# Substitutions in a nanobody against bacterial YajA

The starting design was a 126-residue nanobody modelled against the bacterial protein YajA, with its long CDR3 loop lying along a strand of the target.

Target sequence: MIDKPTPEQVKNARVKAGFTQQQAADRFGFTLSAWQAKETTGKTSRGLAAGTYEMLLLLADEHPEYKLTKRN

Starting nanobody: QVQLVESGGALVQPGGSLRLSCAASGFSSRIDIMRWYRQAPGKEREWVAAIRFEDNPKTYEDSVKGRFTISRDDARNTVYLQMNSLKPEDTAVYYCAARPGGYYVGTPGGGGAQHWGQGTQVTVSS

Here is the predicted structure of the unmutated complex.
């Protein structure tokens, strides 16, 4: 089970997936500022949903239970 | 078959530079992303840098940012890691890894669907 990530976990998965913040925002349907709030601590912080984080881990090739494979 | 071959590892003095290469062959589709990892003696393998092939965005682990540069040959499935200002803590076996592009499904078995090279040894020592 993938729990809601911390901002540091979101940043780490994003960089391992090879995305800039703008590219991650575009990939998952956020504005840049909404995405940045997922990676920020404090008052303006907004958590990334666990399901979106799970997809990010798959793209980072770091999901603990599943891996992306090419559809035949 | 799919093959990744790293080269360029050497013994260098602190403050020195090295350029690693990773040549990929045998992929039936475009590579989506290539990454460098490293593993120091007695430690877990850690991610160092990534480059996505569509538009070449580059990302780095914080401790190497500003010292290491990942790049690729646009015409080939080859990536490079230029390592400057090398420190003893950069000593490790460096691995490259590549995931092919295309449609994906999530399948059982974690740890990612990357193909891996055999590694090249970098030693930074006086």
């Amino acid at each position: 089970m993938i729990d809601k990530p911390t901002p540091e976990q979101v940043k780490n998965a994003r960089v391992k997936a090879g995305f800039t913040q703008q590219q991650a925002a575009d990939r998952f349907g956020f504005t840049l500022s909404a995405w940045q709030a997922k990676e920020t601590t404090g008052k303006t912080s907004r958590g990334l949903a666990a399901g979106t984080y799970e997809m990010l881990l798959l793209l980072a090739d770091e999901h603990p239970e599943y891996k992306l494979t090419k559809r035949n | 078959q799919v093959q990744l071959v790293e080269s360029g590892g050497a013994l260098v003095q602190p403050g020195g530079s090295l350029r690693l290469s990773c040549a990929a062959s045998g992929f039936s589709s475009r590579i989506d992303i290539m990454r460098w990892y490293r593993q120091a003696p007695g430690k877990e393998r850690e991610w160092v840098a990534a480059i996505r092939f569509e538009d070449n965005p580059k990302t780095y682990e914080d401790s190497v940012k500003g010292r290491f540069t990942i790049s690729r040959d646009d015409a080939r499935n080859t990536v490079y890691l230029q390592m400057n200002s090398l420190k003893p803590e950069d000593t490790a076996v460096y691995y490259c890894a590549a995931r092919p592009g295309g449609y994906y499904v999530g399948t059982p078995g974690g740890g990612g669907a990357q193909h891996w090279g055999q590694g090249t040894q970098v030693t930074v020592s006086s």

Residues are numbered sequentially along each chain, not by an antibody scheme. All structures were predicted, and each effect came from comparing computed interfaces rather than from measurement.

CDR3 residues between Y103 and G111 formed backbone hydrogen bonds along the target from R71 back to H63. Binder R35 and R99 made salt bridges with target D61. In CDR2, R52 rested on the target's G18–F19 loop, while framework W47 lay against helical target residues V15 and K16.

## Step 1: P57T

Under P57T, the predicted interface became stronger. Proline at this CDR2 position had only rested against target Q23. Threonine kept that contact and added a hydrogen bond, which probably outweighed the bonds that binder R35 and R52 lost to the backbone of target A60 and A17. This variant became the current lead.

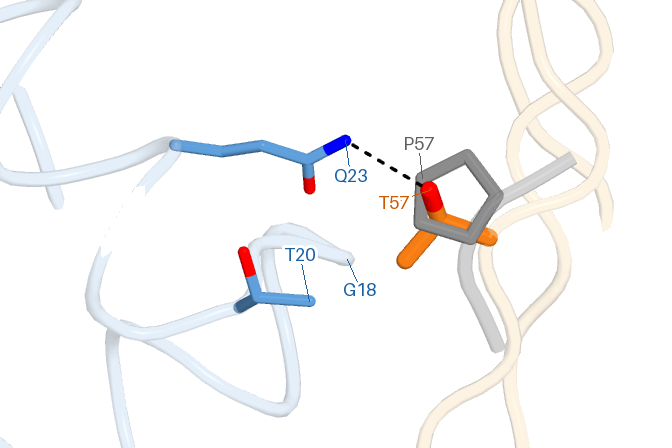
P57T beside target G18, T20 and Q23, with the old side chain gray, the new one orange and target residues blue. These views use one predicted model apiece and draw its polar contacts as dashes; the discussion ignores those that don't recur across predictions.

## Step 2: Y103P

In the modelled complex, the Y103P variant bound far less favorably than the current lead. The backbone bond from this CDR3 position to target R71 disappeared, as did nearby contacts with target T69 and K70. Proline restricts the backbone and lacks an amide hydrogen, which may have unsettled this version of the loop.

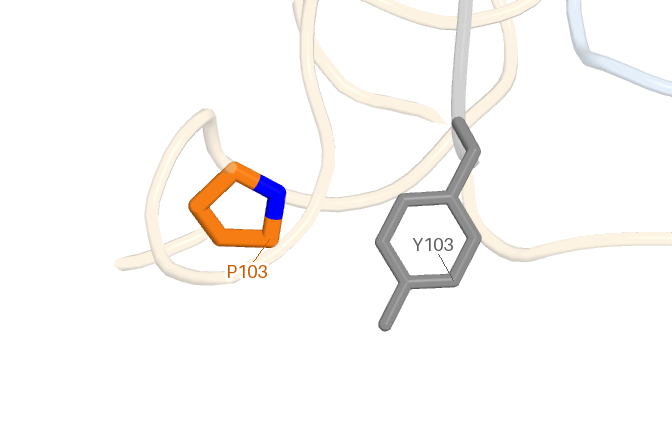
Y103P, with the old binder superimposed on the new pose.

## Step 3: S29D and R52F

Predicted binding under S29D and R52F was severely impaired. S29 in CDR1 had hydrogen-bonded to target K70, and R52 had lain against target G18 and F19. The variant could not be placed reliably, so its contacts were unknown, and the two effects could not be separated.

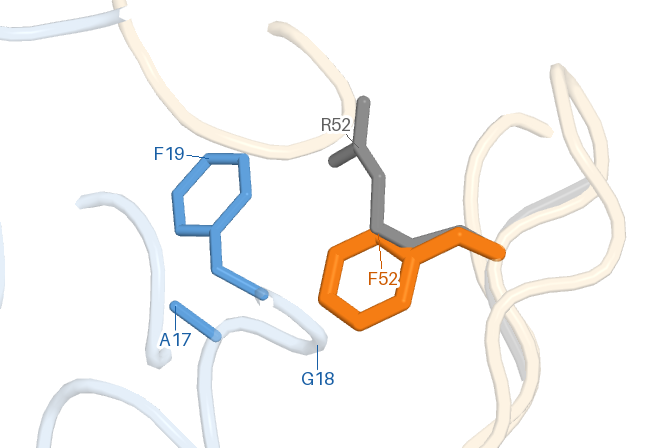
R52F near target A17, G18 and F19, with the variant laid onto the earlier pose.

## Step 4: A113R

Carrying A113R, the binder was predicted to bind far worse than the current lead. This CDR3 alanine had touched target L68 and bonded through its backbone to target D61. Arginine lay against target K67 instead, and binder Y103 lost its bond to target R71, suggesting that the bulky side chain displaced the loop.

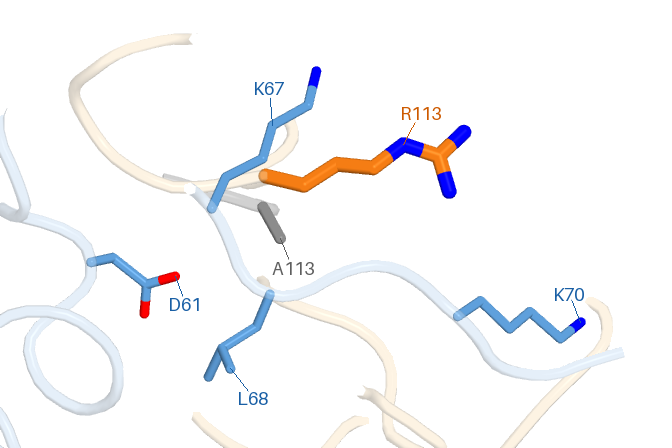
A113R among target D61, K67, L68 and K70.

## Step 5: R52S

In the model, R52S appeared to leave the nanobody much worse at binding. No dependable pose emerged, and here position 52 alone had changed. Serine was probably too short to replace arginine's contact with target G18 and F19.

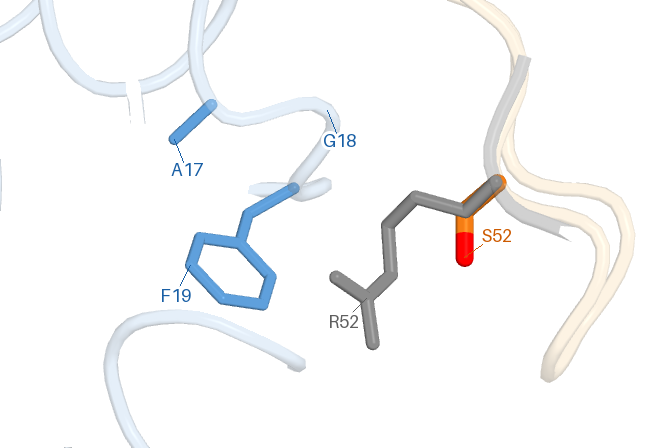
R52S near target A17, G18 and F19, with the variant laid onto the earlier pose.

## Step 6: G111D

With G111D, the computed interface became weaker. The CDR3 glycine had grazed target D61 and H63, whereas aspartate only brushed target T69, and binder G109 lost its backbone bond to target K67. Repulsion from the target's acidic D61 and E62 may have shifted the loop.

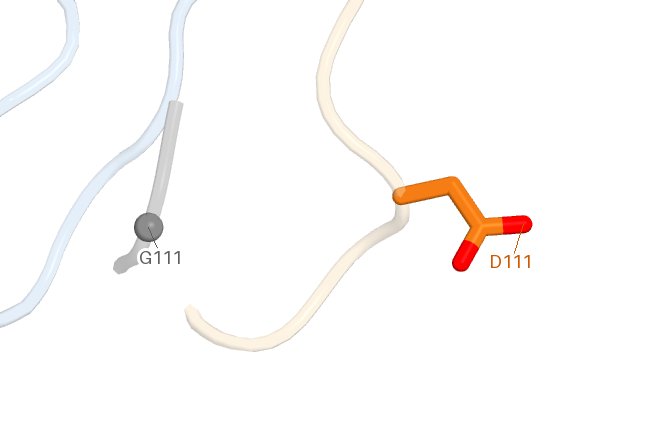
G111D, with the old binder superimposed on the new pose.

## Step 7: S28R and R52H

The variant with S28R and R52H bound far less favorably in the model than the current lead. S28 in CDR1 had only skimmed target K70, and the new complex was too uncertain to interpret. Losing arginine's contact with target G18 and F19 would fit the R52S result, though S28R may have contributed.

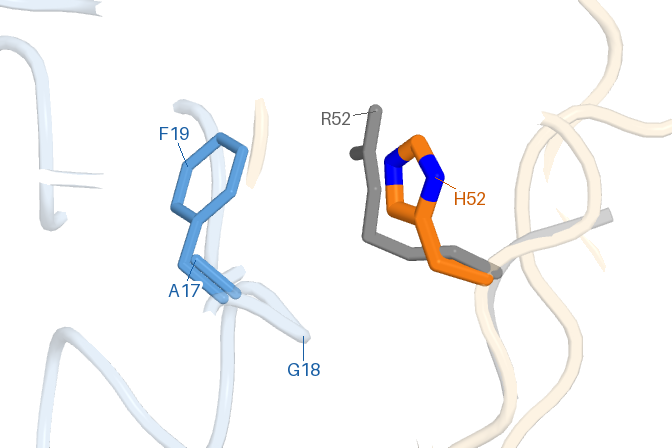
R52H near target A17, G18 and F19, with the variant laid onto the earlier pose.

## Step 8: G106I

Under G106I, predicted binding improved. Glycine in this stretch of CDR3 had made only a glancing contact with target K67. Isoleucine reached target L58 and Y66, probably burying hydrophobic surface between helix and strand, and binder V105 now packed against target T69. The variant became the current lead, retaining P57T.

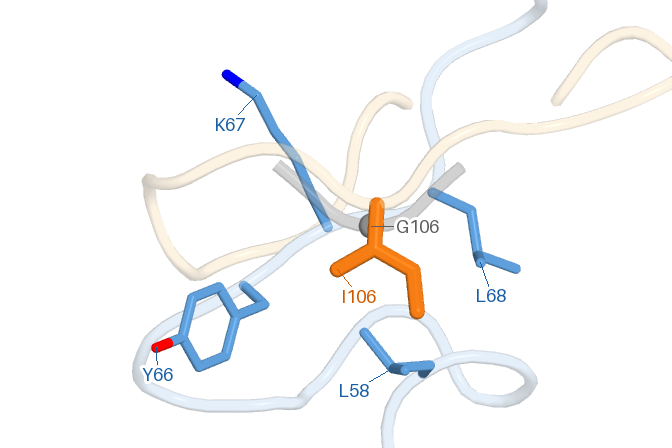
G106I with target L58, Y66, K67 and L68.

## Step 9: Y103P and A113G

With Y103P and A113G together, the nanobody was expected to bind better than the current lead. This time P103 kept the backbone bond to target R71, presumably through its carbonyl. G113, like alanine, touched the target only lightly, and binder R99 gained contact with target L68.

Glycine's flexibility or the anchoring by I106 may have let the loop accommodate the proline that had been so costly in step 2. Neither new substitution was tried alone in this background, and both were carried forward.

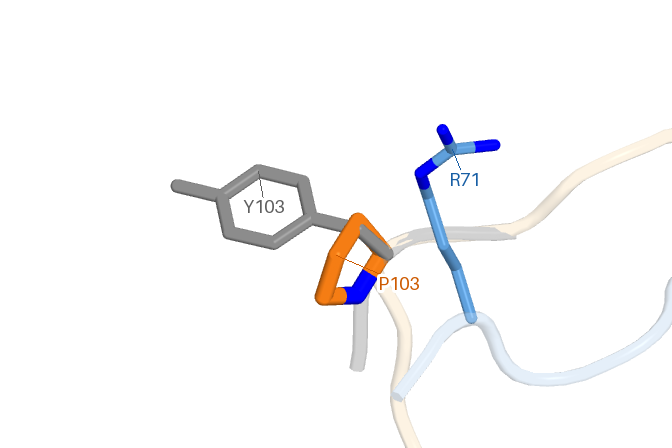
Y103P beside target R71.

## Step 10: R30G and G113S

R30G with G113S appeared to leave modelled binding no better or worse. Position 30 in CDR1 had no persistent target contact in either form. S113 added hydrogen bonds to target D61 and L68, but these brought no evident benefit, and the lead was unchanged.

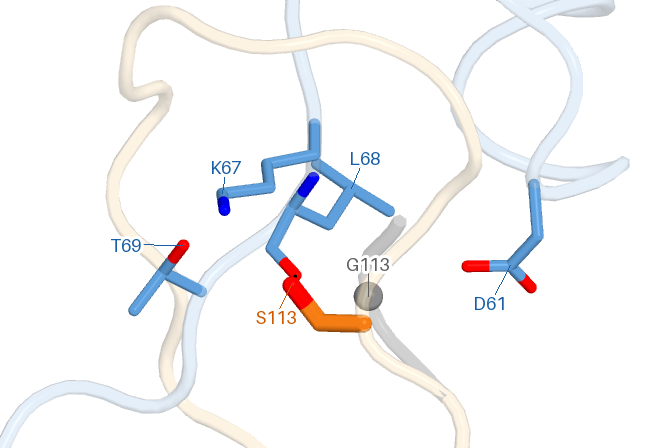
G113S among target D61, K67, L68 and T69.

## Step 11: T107L

Under T107L, the predicted interface was neither stronger nor weaker. Leucine gave up threonine's hydrogen bond to target T69 but still lay against it and kept the backbone pairing with target K67. The hydroxyl at this CDR3 position therefore seemed dispensable.

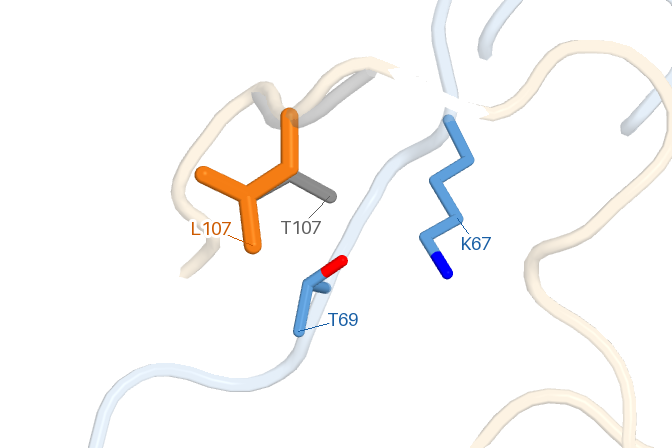
T107L beside target K67 and T69.

## Step 12: G101D

In the computed complex, the G101D variant bound about as favorably as the current lead. A marginal CDR3 contact with target K70 became a hydrogen bond from the binder's backbone. No salt bridge appeared, which may explain why the added charge achieved little.

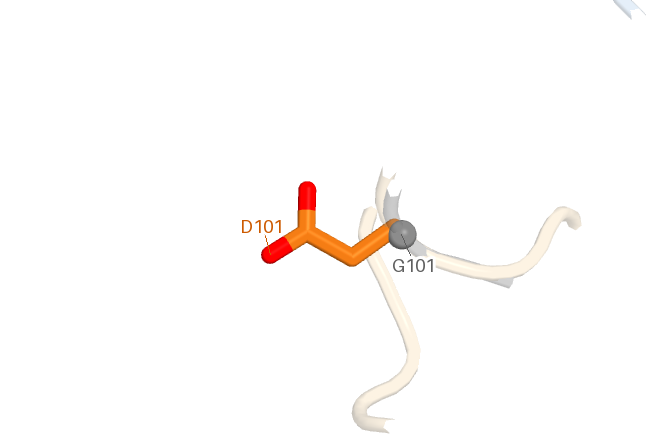
G101D in the binder's CDR3.

## Step 13: S28A

Predicted binding was preserved under S28A. Serine had just reached target K70, and alanine made no lasting contact, so there was probably little to lose at this edge of the interface.

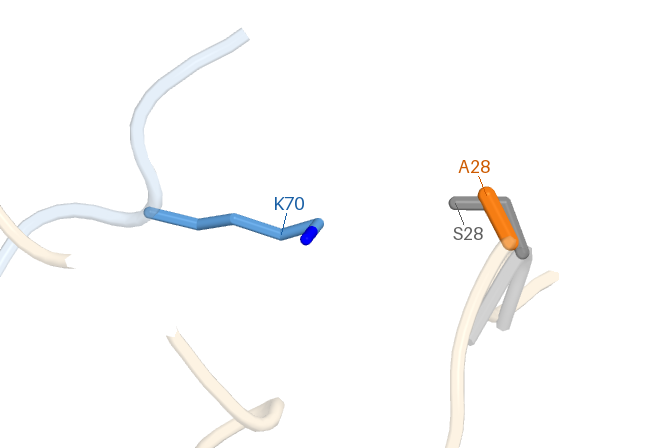
S28A near target K70.

## Step 14: T107E and G111R

Carrying T107E and G111R, the binder was predicted to bind like the current lead. E107 still hydrogen-bonded to target T69, and R111 added contacts with target E62 and P64. Their backbone bonds to target K67 and H63 survived and may have mattered more than the side chains, although opposing effects could have cancelled.

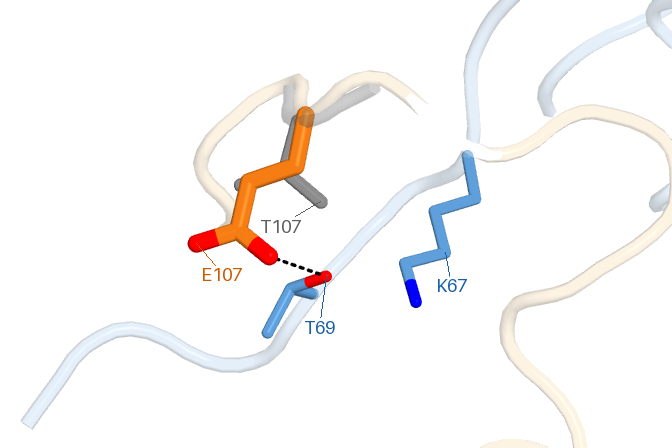
T107E beside target K67 and T69.

## Step 15: I33H

In the model, I33H appeared to make the nanobody worse at binding. This CDR1 isoleucine had sat loosely by target K16, A17, G18 and D61. Histidine hydrogen-bonded to D61, but binder R35 lost its bond to the backbone of target A60, so the ring may have disturbed a better arrangement.

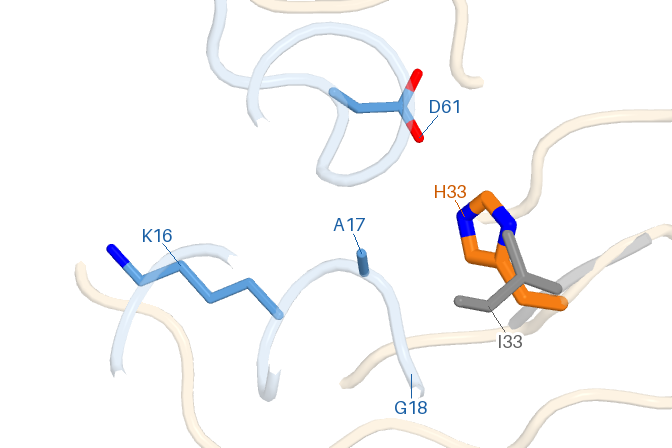
I33H among target K16, A17, G18 and D61.

## Step 16: R52Y and P108R

With R52Y and P108R, the predicted interface weakened. Tyrosine kept contact with target F19 and hydrogen-bonded to target R27, but no longer covered G18. In CDR3, R108 lay against target Y66, which proline had only brushed. The earlier results made position 52 the likelier cause, but neither substitution was isolated.

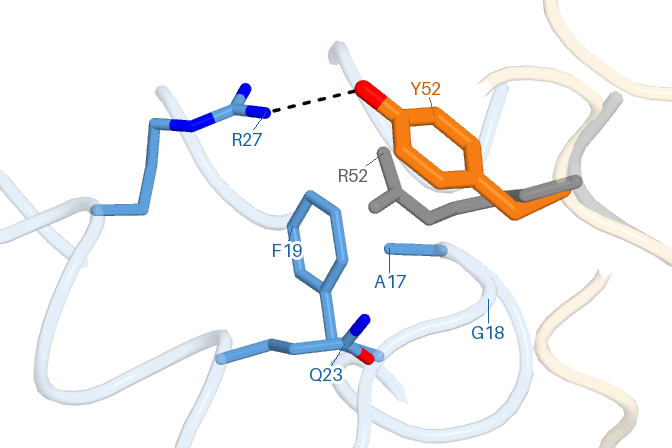
R52Y with target A17, G18, F19, Q23 and R27.

## Step 17: T107S

The T107S variant bound about as favorably in the model as the current lead. Serine retained both the backbone bond to target K67 and the hydrogen bond to target T69, suggesting that threonine's methyl group added little.

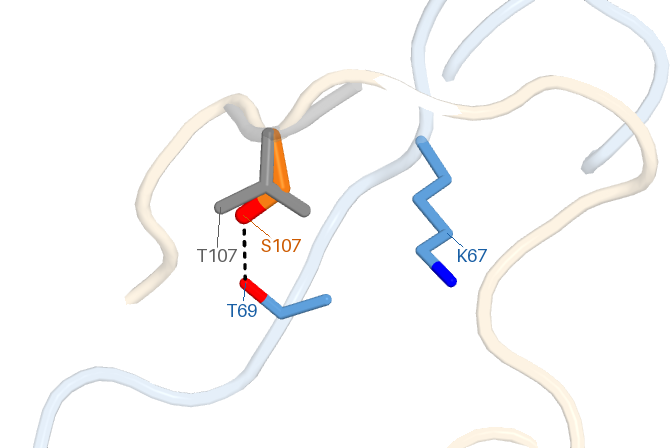
T107S beside target K67 and T69.

## The resulting design

The best design overall came from step 9 and carried P57T, Y103P, G106I and A113G. Its interface was confidently modelled, and its predicted binding was far better than that of the start.

Final sequence: QVQLVESGGALVQPGGSLRLSCAASGFSSRIDIMRWYRQAPGKEREWVAAIRFEDNTKTYEDSVKGRFTISRDDARNTVYLQMNSLKPEDTAVYYCAARPGGPYVITPGGGGGQHWGQGTQVTVSS

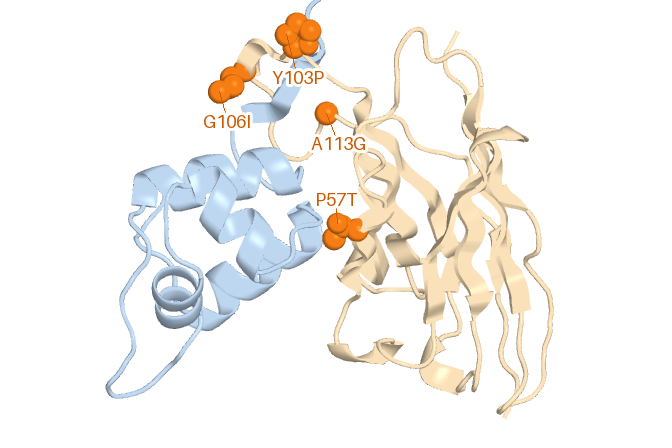
The whole final complex, with the target pale blue, the binder pale orange and the side chains that differ from the start as orange spheres.

## What YajA wants from a binder

The predictions favored a CDR3 whose backbone paired with the target from H63 to R71, with a hydrophobic isoleucine at binder position 106 reaching target L58 and Y66. In CDR2 they favored arginine at 52 against target G18 and F19, and a small hydrogen-bonding threonine at 57 facing target Q23. Binder R35 and R99 at target D61, W47 on the target helix and binder D62 at target K11 also held the final interface, though none was varied.

Binder position 107 tolerated varied side chains while its backbone stayed paired. Position 113 suited small residues, and proline at 103 was favored only in the company of I106 and G113. The predictions argued against replacing R52, and against arginine at 113, aspartate at 111 or histidine at 33, all near target D61. An extra hydrogen bond was not by itself a reliable sign of better predicted binding.